A phenylalanine, set on a strand among charged and polar neighbors, is the landmark of this site on the CS domain of human cytochrome b5 reductase 4. The binder is a nanobody, numbered sequentially along its chain rather than by an antibody scheme. Nothing here is measured: all structures and effects on binding are computed predictions.

Target sequence: PSYPSYDWFQTDSLVTIAIYTKQKDINLDSIIVDHQNDSFRAETIIKDCLYLIHIGLSHEVQEDFSVRVVESVGKIEIVLQKKENTSWDFLG

Starting nanobody: QLQLVESGGGLVQAGGSLRLSCTASGSTATMGWFRQGPGKEREFVAVINILTGNTYYVDSVKGRFTISRDNAKNTLYLQMNSLKSEDTAVYYCAAEDPEDPGEDYWGKGTRVTVSS

Folding the sequences together gives this model.
Amino acid sequence: PSYPSYDWFQTDSLVTIAIYTKQKDINLDSIIVDHQNDSFRAETIIKDCLYLIHIGLSHEVQEDFSVRVVESVGKIEIVLQKKENTSWDFLG
Amino acid sequence: QLQLVESGGGLVQAGGSLRLSCTASGSTATMGWFRQGPGKEREFVAVINILTGNTYYVDSVKGRFTISRDNAKNTLYLQMNSLKSEDTAVYYCAAEDPEDPGEDYWGKGTRVTVSS
């Protein structure tokens, strides 16, 4: 498996995790996100290689999330909703 | 619609350097470079996240290429040092428009030829 680099950033209510696969042809349908209140796991397969991220989050998130692919920069963004609108000092 | 114009490509001997530029016509969130060698698929080279300032590179160019951005000029740069013949490609600027996050924006490309 490959363990890609990632960034994160936040607003008052949202946390965005930006995952850099460094690949152009990312299939949105191949992206699997599994999260619970304070756990986040994302995986995808690109050219038969598994890309994996698993993070214990510093704060809880709600069940709803969104995923988008930005192919022109080789990035996947996963947007999580904070359970409480507090500033996070770190992702996890 | 966001437009990207690359420049700075040319012919250079192996071991040499070039700096590519890409000027964007509007706001961008993330910008990067891809390249396409003869008979090959377009491949990722480097990206810079405008919000965080963090940079990411394909392994084959780490230590040789540096991506940077001048926010005042809305211009992306790729400094390419220690060039190799396998770096020969058309280099494409790419960008994310924060107002239209599902759309891919690409320049027309600038050609880099590295002679051995």

Each step mutates the running best, initially the starting nanobody, which has no reliable modelled position on the target. Mutations always belong to the binder.

The first step, Pro101→Gln in the CDR3 loop, leaves predicted binding essentially unchanged. Neither version docks convincingly, so there are no contacts to compare, and proline stays.

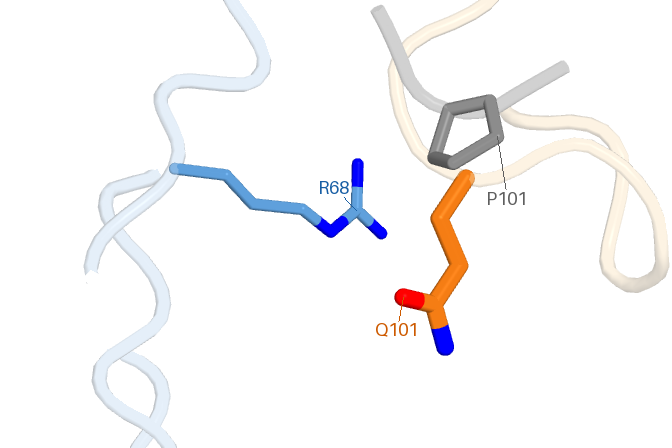
Pro101→Gln beside target Arg68, with the old side chain gray, the new one orange and the target blue. Each close-up shows one of several predicted models, with close polar atoms joined by dashes; the text counts only contacts that most of the models share.

Asp104→Asn, further along CDR3, is predicted to improve binding. A credible complex appears, with Asn104 lying against target Glu71 and Ser72 and hydrogen-bonding to both backbones and the serine side chain. An amide can donate hydrogen bonds that a carboxylate cannot, which probably helps in this arrangement. This variant becomes the running best.

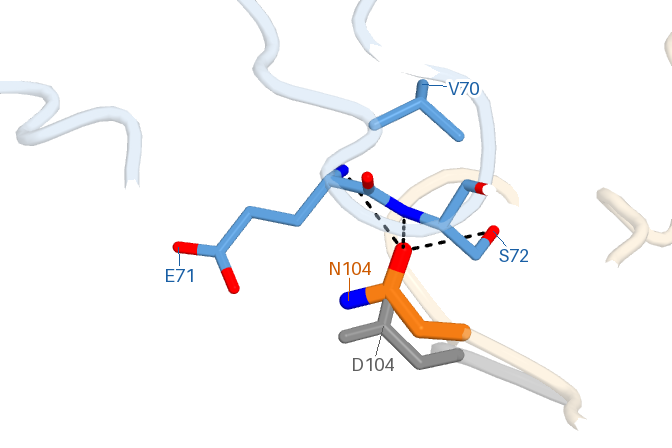
Asp104→Asn with target Val70, Glu71 and Ser72.

Tyr56→Ile, just past CDR2, together with Glu96→Trp in CDR3, ranks lower. In the running best, Tyr56 rests on target Ser5 and Tyr20 and hydrogen-bonds to target Asp7, while Glu96 forms salt bridges with target Arg68 and Lys75. The replacements lack that hydroxyl and that charge, and the docking becomes uncertain. Either could be responsible.

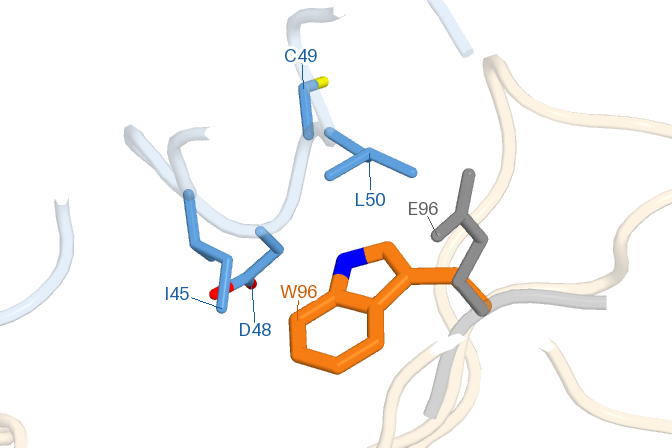
Glu96→Trp with target Ile45, Asp48, Cys49 and Leu50, the old binder overlaid on the new pose.

Combining Thr52→Tyr in CDR2 with Asn104→Leu is predicted to impair binding. Thr52 hydrogen-bonds to target Asp7, where a large ring may not fit, and leucine cannot reproduce the side-chain hydrogen bonds of Asn104. No dependable structure remains to separate these explanations.

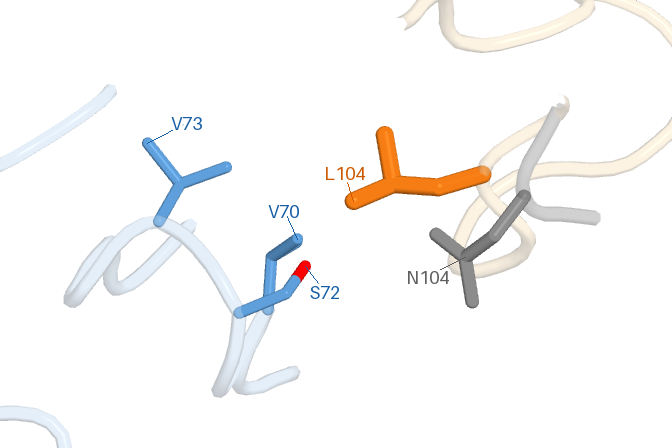
Asn104→Leu with target Val70, Ser72 and Val73, the old binder overlaid on the new pose.

With Met31→Tyr at the end of CDR1 and Leu51→Phe in CDR2, predicted binding is reduced. Beforehand, Met31 only grazes target Val73 and Leu51 leans on target Phe9. Two added rings may be too bulky, but the variant cannot be placed well enough to tell.

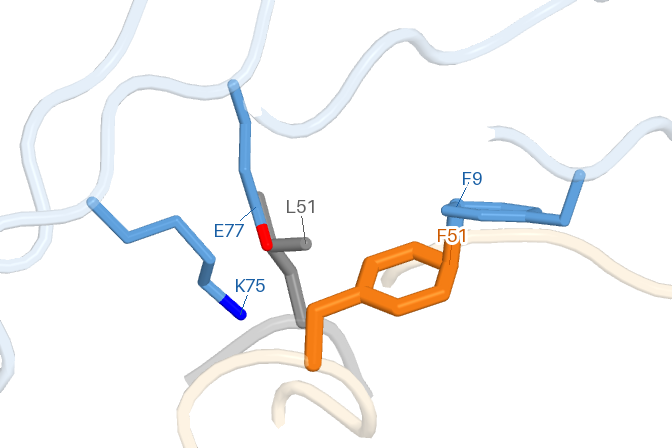
Leu51→Phe with target Phe9, Lys75 and Glu77, the old binder overlaid on the new pose.

Tyr56→Leu plus Ala95→His, at the base of CDR3, is predicted to destabilize the complex. Ala95 bonds to target Ser72 through its backbone, which histidine could in principle also do, whereas leucine cannot keep the tyrosine's bond to target Asp7. The docking is again unreliable. Suspicion falls on losing Tyr56, although neither of its replacements is tested alone.

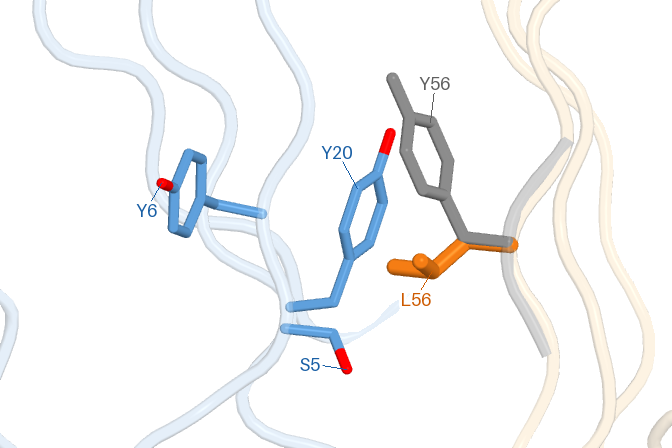
Tyr56→Leu with target Ser5, Tyr6 and Tyr20, the old binder overlaid on the new pose.

The single CDR2 mutation Asn49→Tyr ranks lower. Asn49 hydrogen-bonds to target Asp7 and Tyr20, and with tyrosine there the nanobody has no clear placement. The long ring probably cannot put its hydroxyl where the compact amide sits.

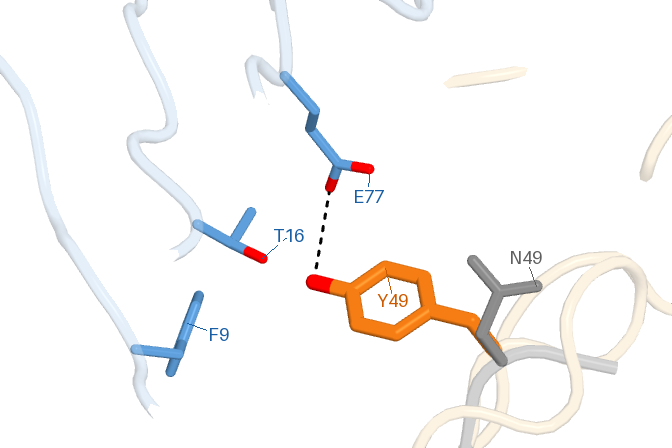
Asn49→Tyr with target Phe9, Thr16 and Glu77, the old binder overlaid on the new pose.

Glu96→Leu on its own is predicted to impair binding. Leucine might mimic the glutamate's contact with target Val70, but not its salt bridges to target Arg68 and Lys75, and no trustworthy complex results. This points to a need for the negative charge.

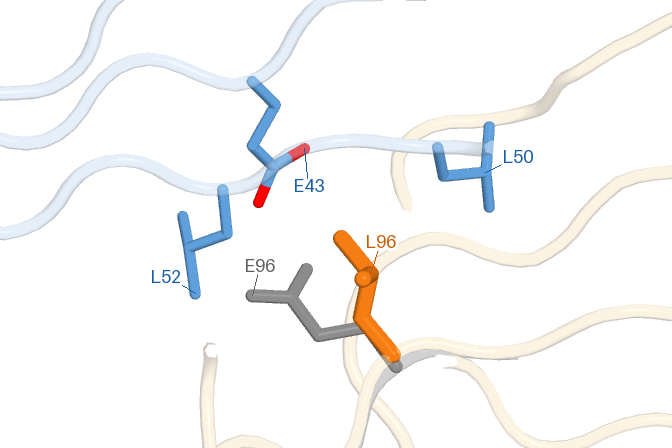
Glu96→Leu with target Glu43, Leu50 and Leu52, the old binder overlaid on the new pose.

Val47→Trp, on the strand entering CDR2, paired with Asn104→Tyr, ranks far higher, and both are carried forward. The nanobody shifts: its Thr30 leaves target Val73 and Lys75 and joins binder Ala29 against target Phe9. Tyr104 now touches target Val70 and hydrogen-bonds to target Lys75. Whereas valine sits against target Tyr20 and Val73, tryptophan only brushes target Tyr20 and Lys75, so the gain may owe more to repositioning than to burial of its ring.

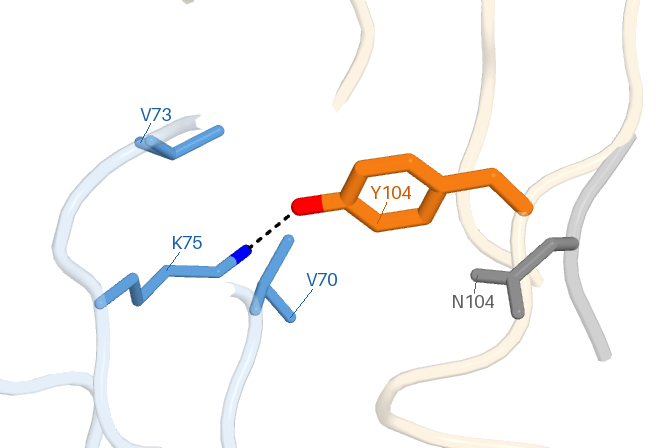
Asn104→Tyr with target Val70, Val73 and Lys75, the old binder overlaid on the new pose.

After Thr30→Leu in CDR1 and Asn49→Phe, predicted binding is sharply reduced. In the shifted arrangement, Thr30 touches target Phe9, and Asn49 hydrogen-bonds to target Asp7 and the backbone of target Trp8. Phenylalanine can make neither bond, and the variant has no well-defined docking. This echoes tyrosine at position 49, though Leu30 may share the blame.

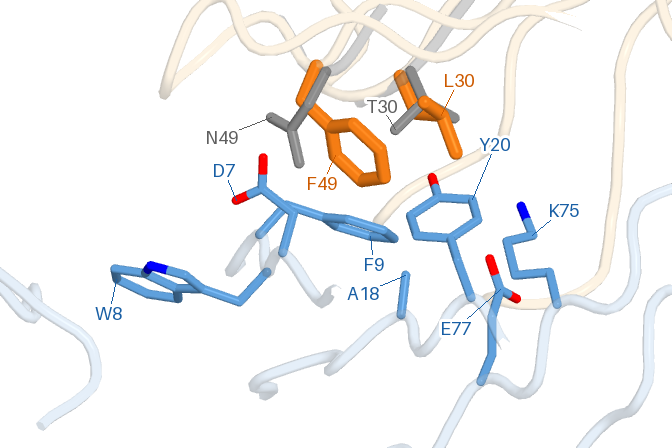
Asn49→Phe and Thr30→Leu with target residues including Asp7, Trp8, Phe9 and Tyr20.

Leu51→Pro ranks about level with the running best and is not kept. Proline retains the contact with target Phe9 while giving up target Trp8, and binder Glu103 gains a salt bridge to target Arg68. The lost contact seems either minor or compensated.

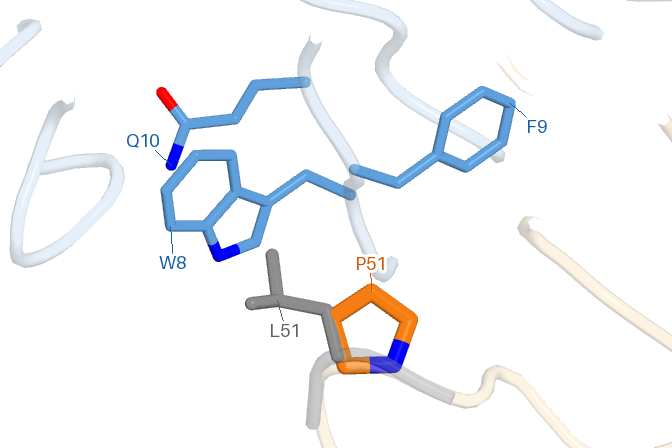
Leu51→Pro with target Trp8, Phe9 and Gln10.

Next door, Thr52→Met is predicted to destabilize the complex. Methionine loses the threonine's hydrogen bond to target Asp7 and merely skims the surface. Binder Asn54 also loses its bond to that aspartate, and binder Leu51 lifts off target Trp8 and Phe9. The small hydroxyl-bearing side chain appears to help seat the whole loop.

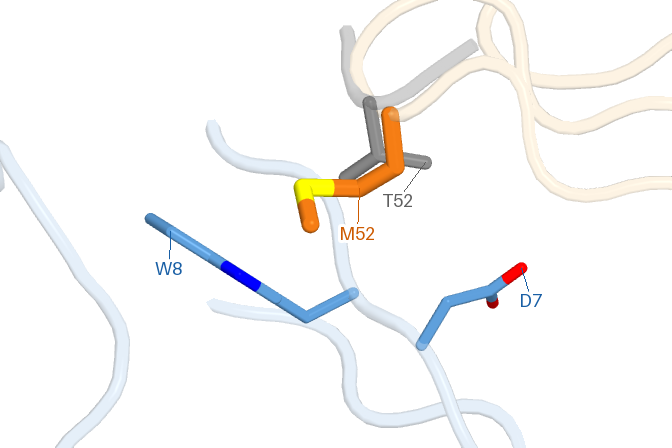
Thr52→Met with target Asp7 and Trp8.

The CDR3 pair Pro101→Tyr and Tyr104→Glu ranks lower. Pro101 nestles against target Phe9, Thr16 and Val79; tyrosine keeps only the last of these and adds target Leu14. Glu104 bonds to target Ser72 instead of Lys75. Binder Glu96 and Pro98 also leave target Phe9, so looser packing around that ring is a plausible cause, though the two mutations are not separated.

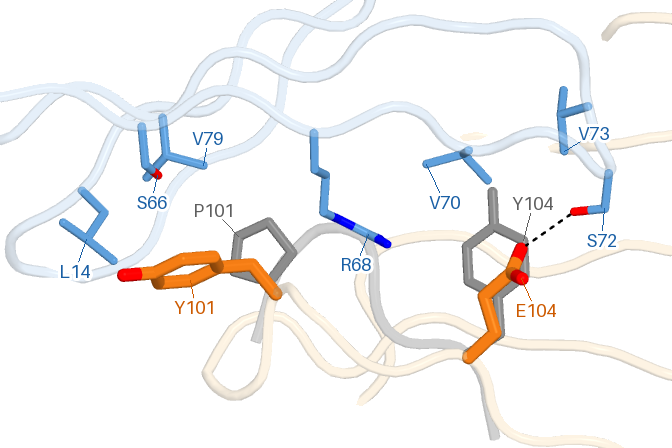
Pro101→Tyr and Tyr104→Glu with target residues including Leu14, Arg68, Ser72 and Val79.

With Tyr104→Asp, predicted binding is about unchanged, so tyrosine stays. Aspartate trades contacts with target Val70 and Lys75 for a salt bridge to target Arg68. Notice that this variant differs from the start only by Trp47, which suggests that position 47 accounts for most of the earlier large gain. It also shows that a preference seen in one background, such as the one against Asp104, need not hold in another.

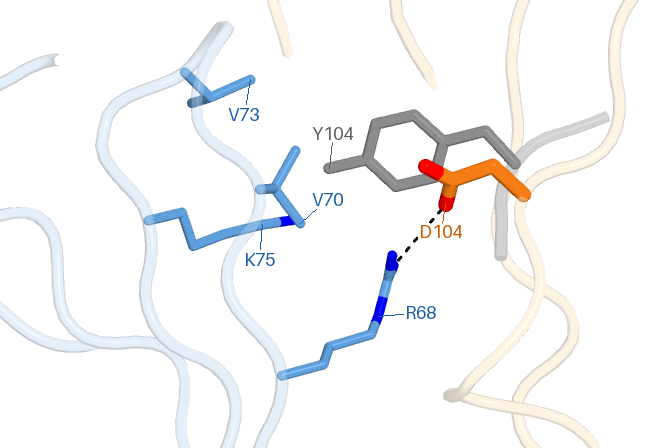
Tyr104→Asp with target Arg68, Val70, Val73 and Lys75.

Glu96→Thr is predicted to impair binding severely. Glu96 lies along target Phe9 and pairs with target Lys75, despite the like charge of target Glu77 nearby. With threonine, the nanobody can no longer be placed reliably, presumably because a short neutral side chain offers neither the reach nor the charge.

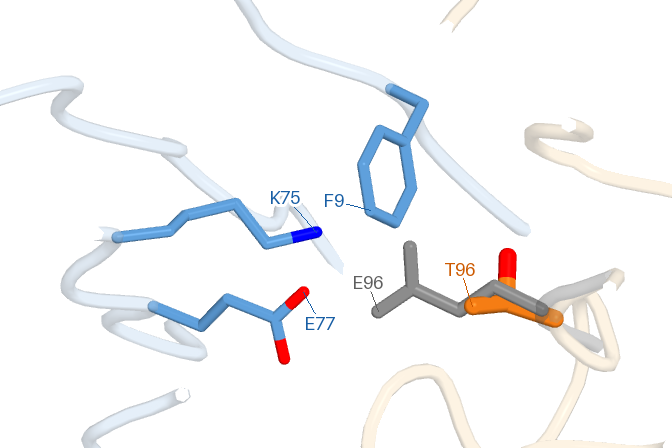
Glu96→Thr with target Phe9, Lys75 and Glu77.

Trp47→Glu is predicted to stabilize the complex greatly and joins the running best. Where tryptophan makes only glancing contact, glutamate rests against target Tyr20, hydrogen-bonds to it and forms a salt bridge with target Lys75. A carboxylate suits both a phenolic hydroxyl and a lysine amine, which likely explains much of the gain. Binder Asp59 also picks up a salt bridge to target Lys22.

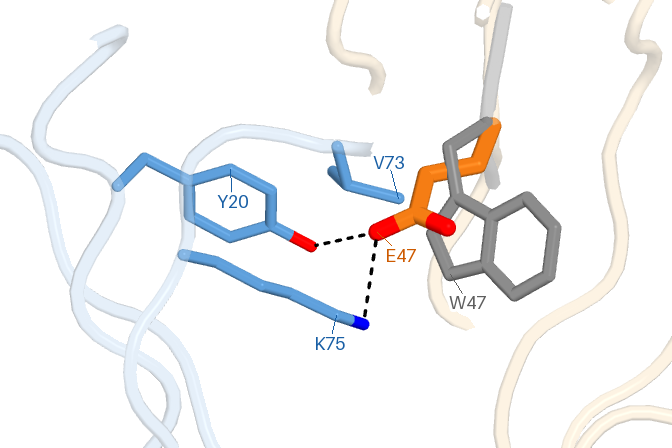
Trp47→Glu with target Tyr20, Val73 and Lys75.

Glu96→Phe combined with Pro101→Phe ranks lower. Both rings touch target Arg68, and Phe96 still meets target Phe9. However, the salt bridge from position 96 to target Lys75 disappears, as do the proline's contacts with target Phe9, Thr16 and Val79. The added aromatic surface apparently does not repay these combined losses.

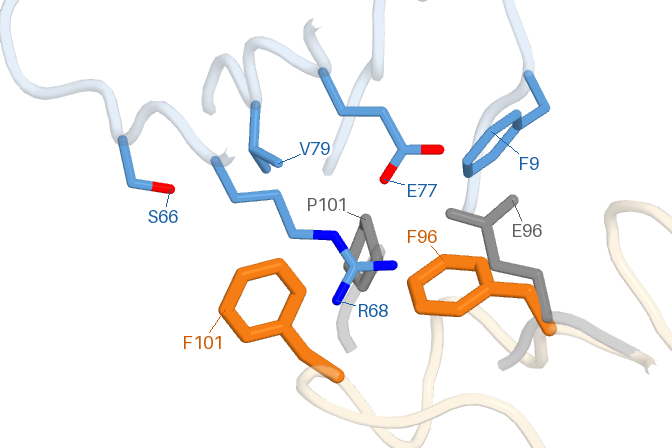
Pro101→Phe and Glu96→Phe with target Phe9, Arg68, Glu77 and Val79, the old binder overlaid on the new pose.

The best design overall carries Val47→Glu and Asp104→Tyr relative to the start. It ranks far higher than the starting nanobody, and its interface is predicted with confidence.

Final nanobody: QLQLVESGGGLVQAGGSLRLSCTASGSTATMGWFRQGPGKEREFVAEINILTGNTYYVDSVKGRFTISRDNAKNTLYLQMNSLKSEDTAVYYCAAEDPEDPGEYYWGKGTRVTVSS

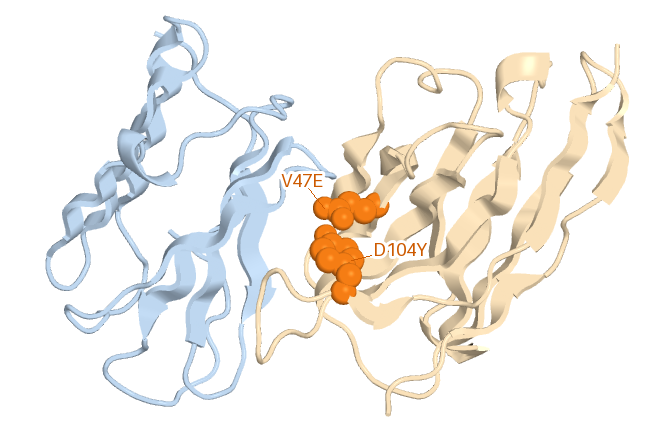
The final complex, with the target pale blue, the binder pale orange and side chains that differ from the start as orange spheres.

The predictions favor a binder that answers three features of this target. Target Lys75 calls for acidic partners: glutamate at binder position 47, which also bonds to target Tyr20, and glutamate at position 96. Target Asp7 calls for hydrogen-bond donors, supplied by the compact binder residues Asn49, Thr52 and Asn54 and by the hydroxyl of Tyr56. Target Phe9 calls for close nonpolar packing, provided by binder Ala29, Leu51, Pro98 and Pro101, with Glu96 alongside.

Binder positions 51 and 104 look more forgiving, accepting proline and aspartate respectively once the nanobody has shifted. The predictions argue against neutral replacements for Glu96, aromatic rings at position 49 and methionine at position 52. Less certainly, since these come only in paired mutations, they also disfavor aliphatic residues at position 56 and aromatic ones at 52 and 101. Across these variants, matching charges and hydrogen bonds is generally better for predicted binding than adding hydrophobic bulk.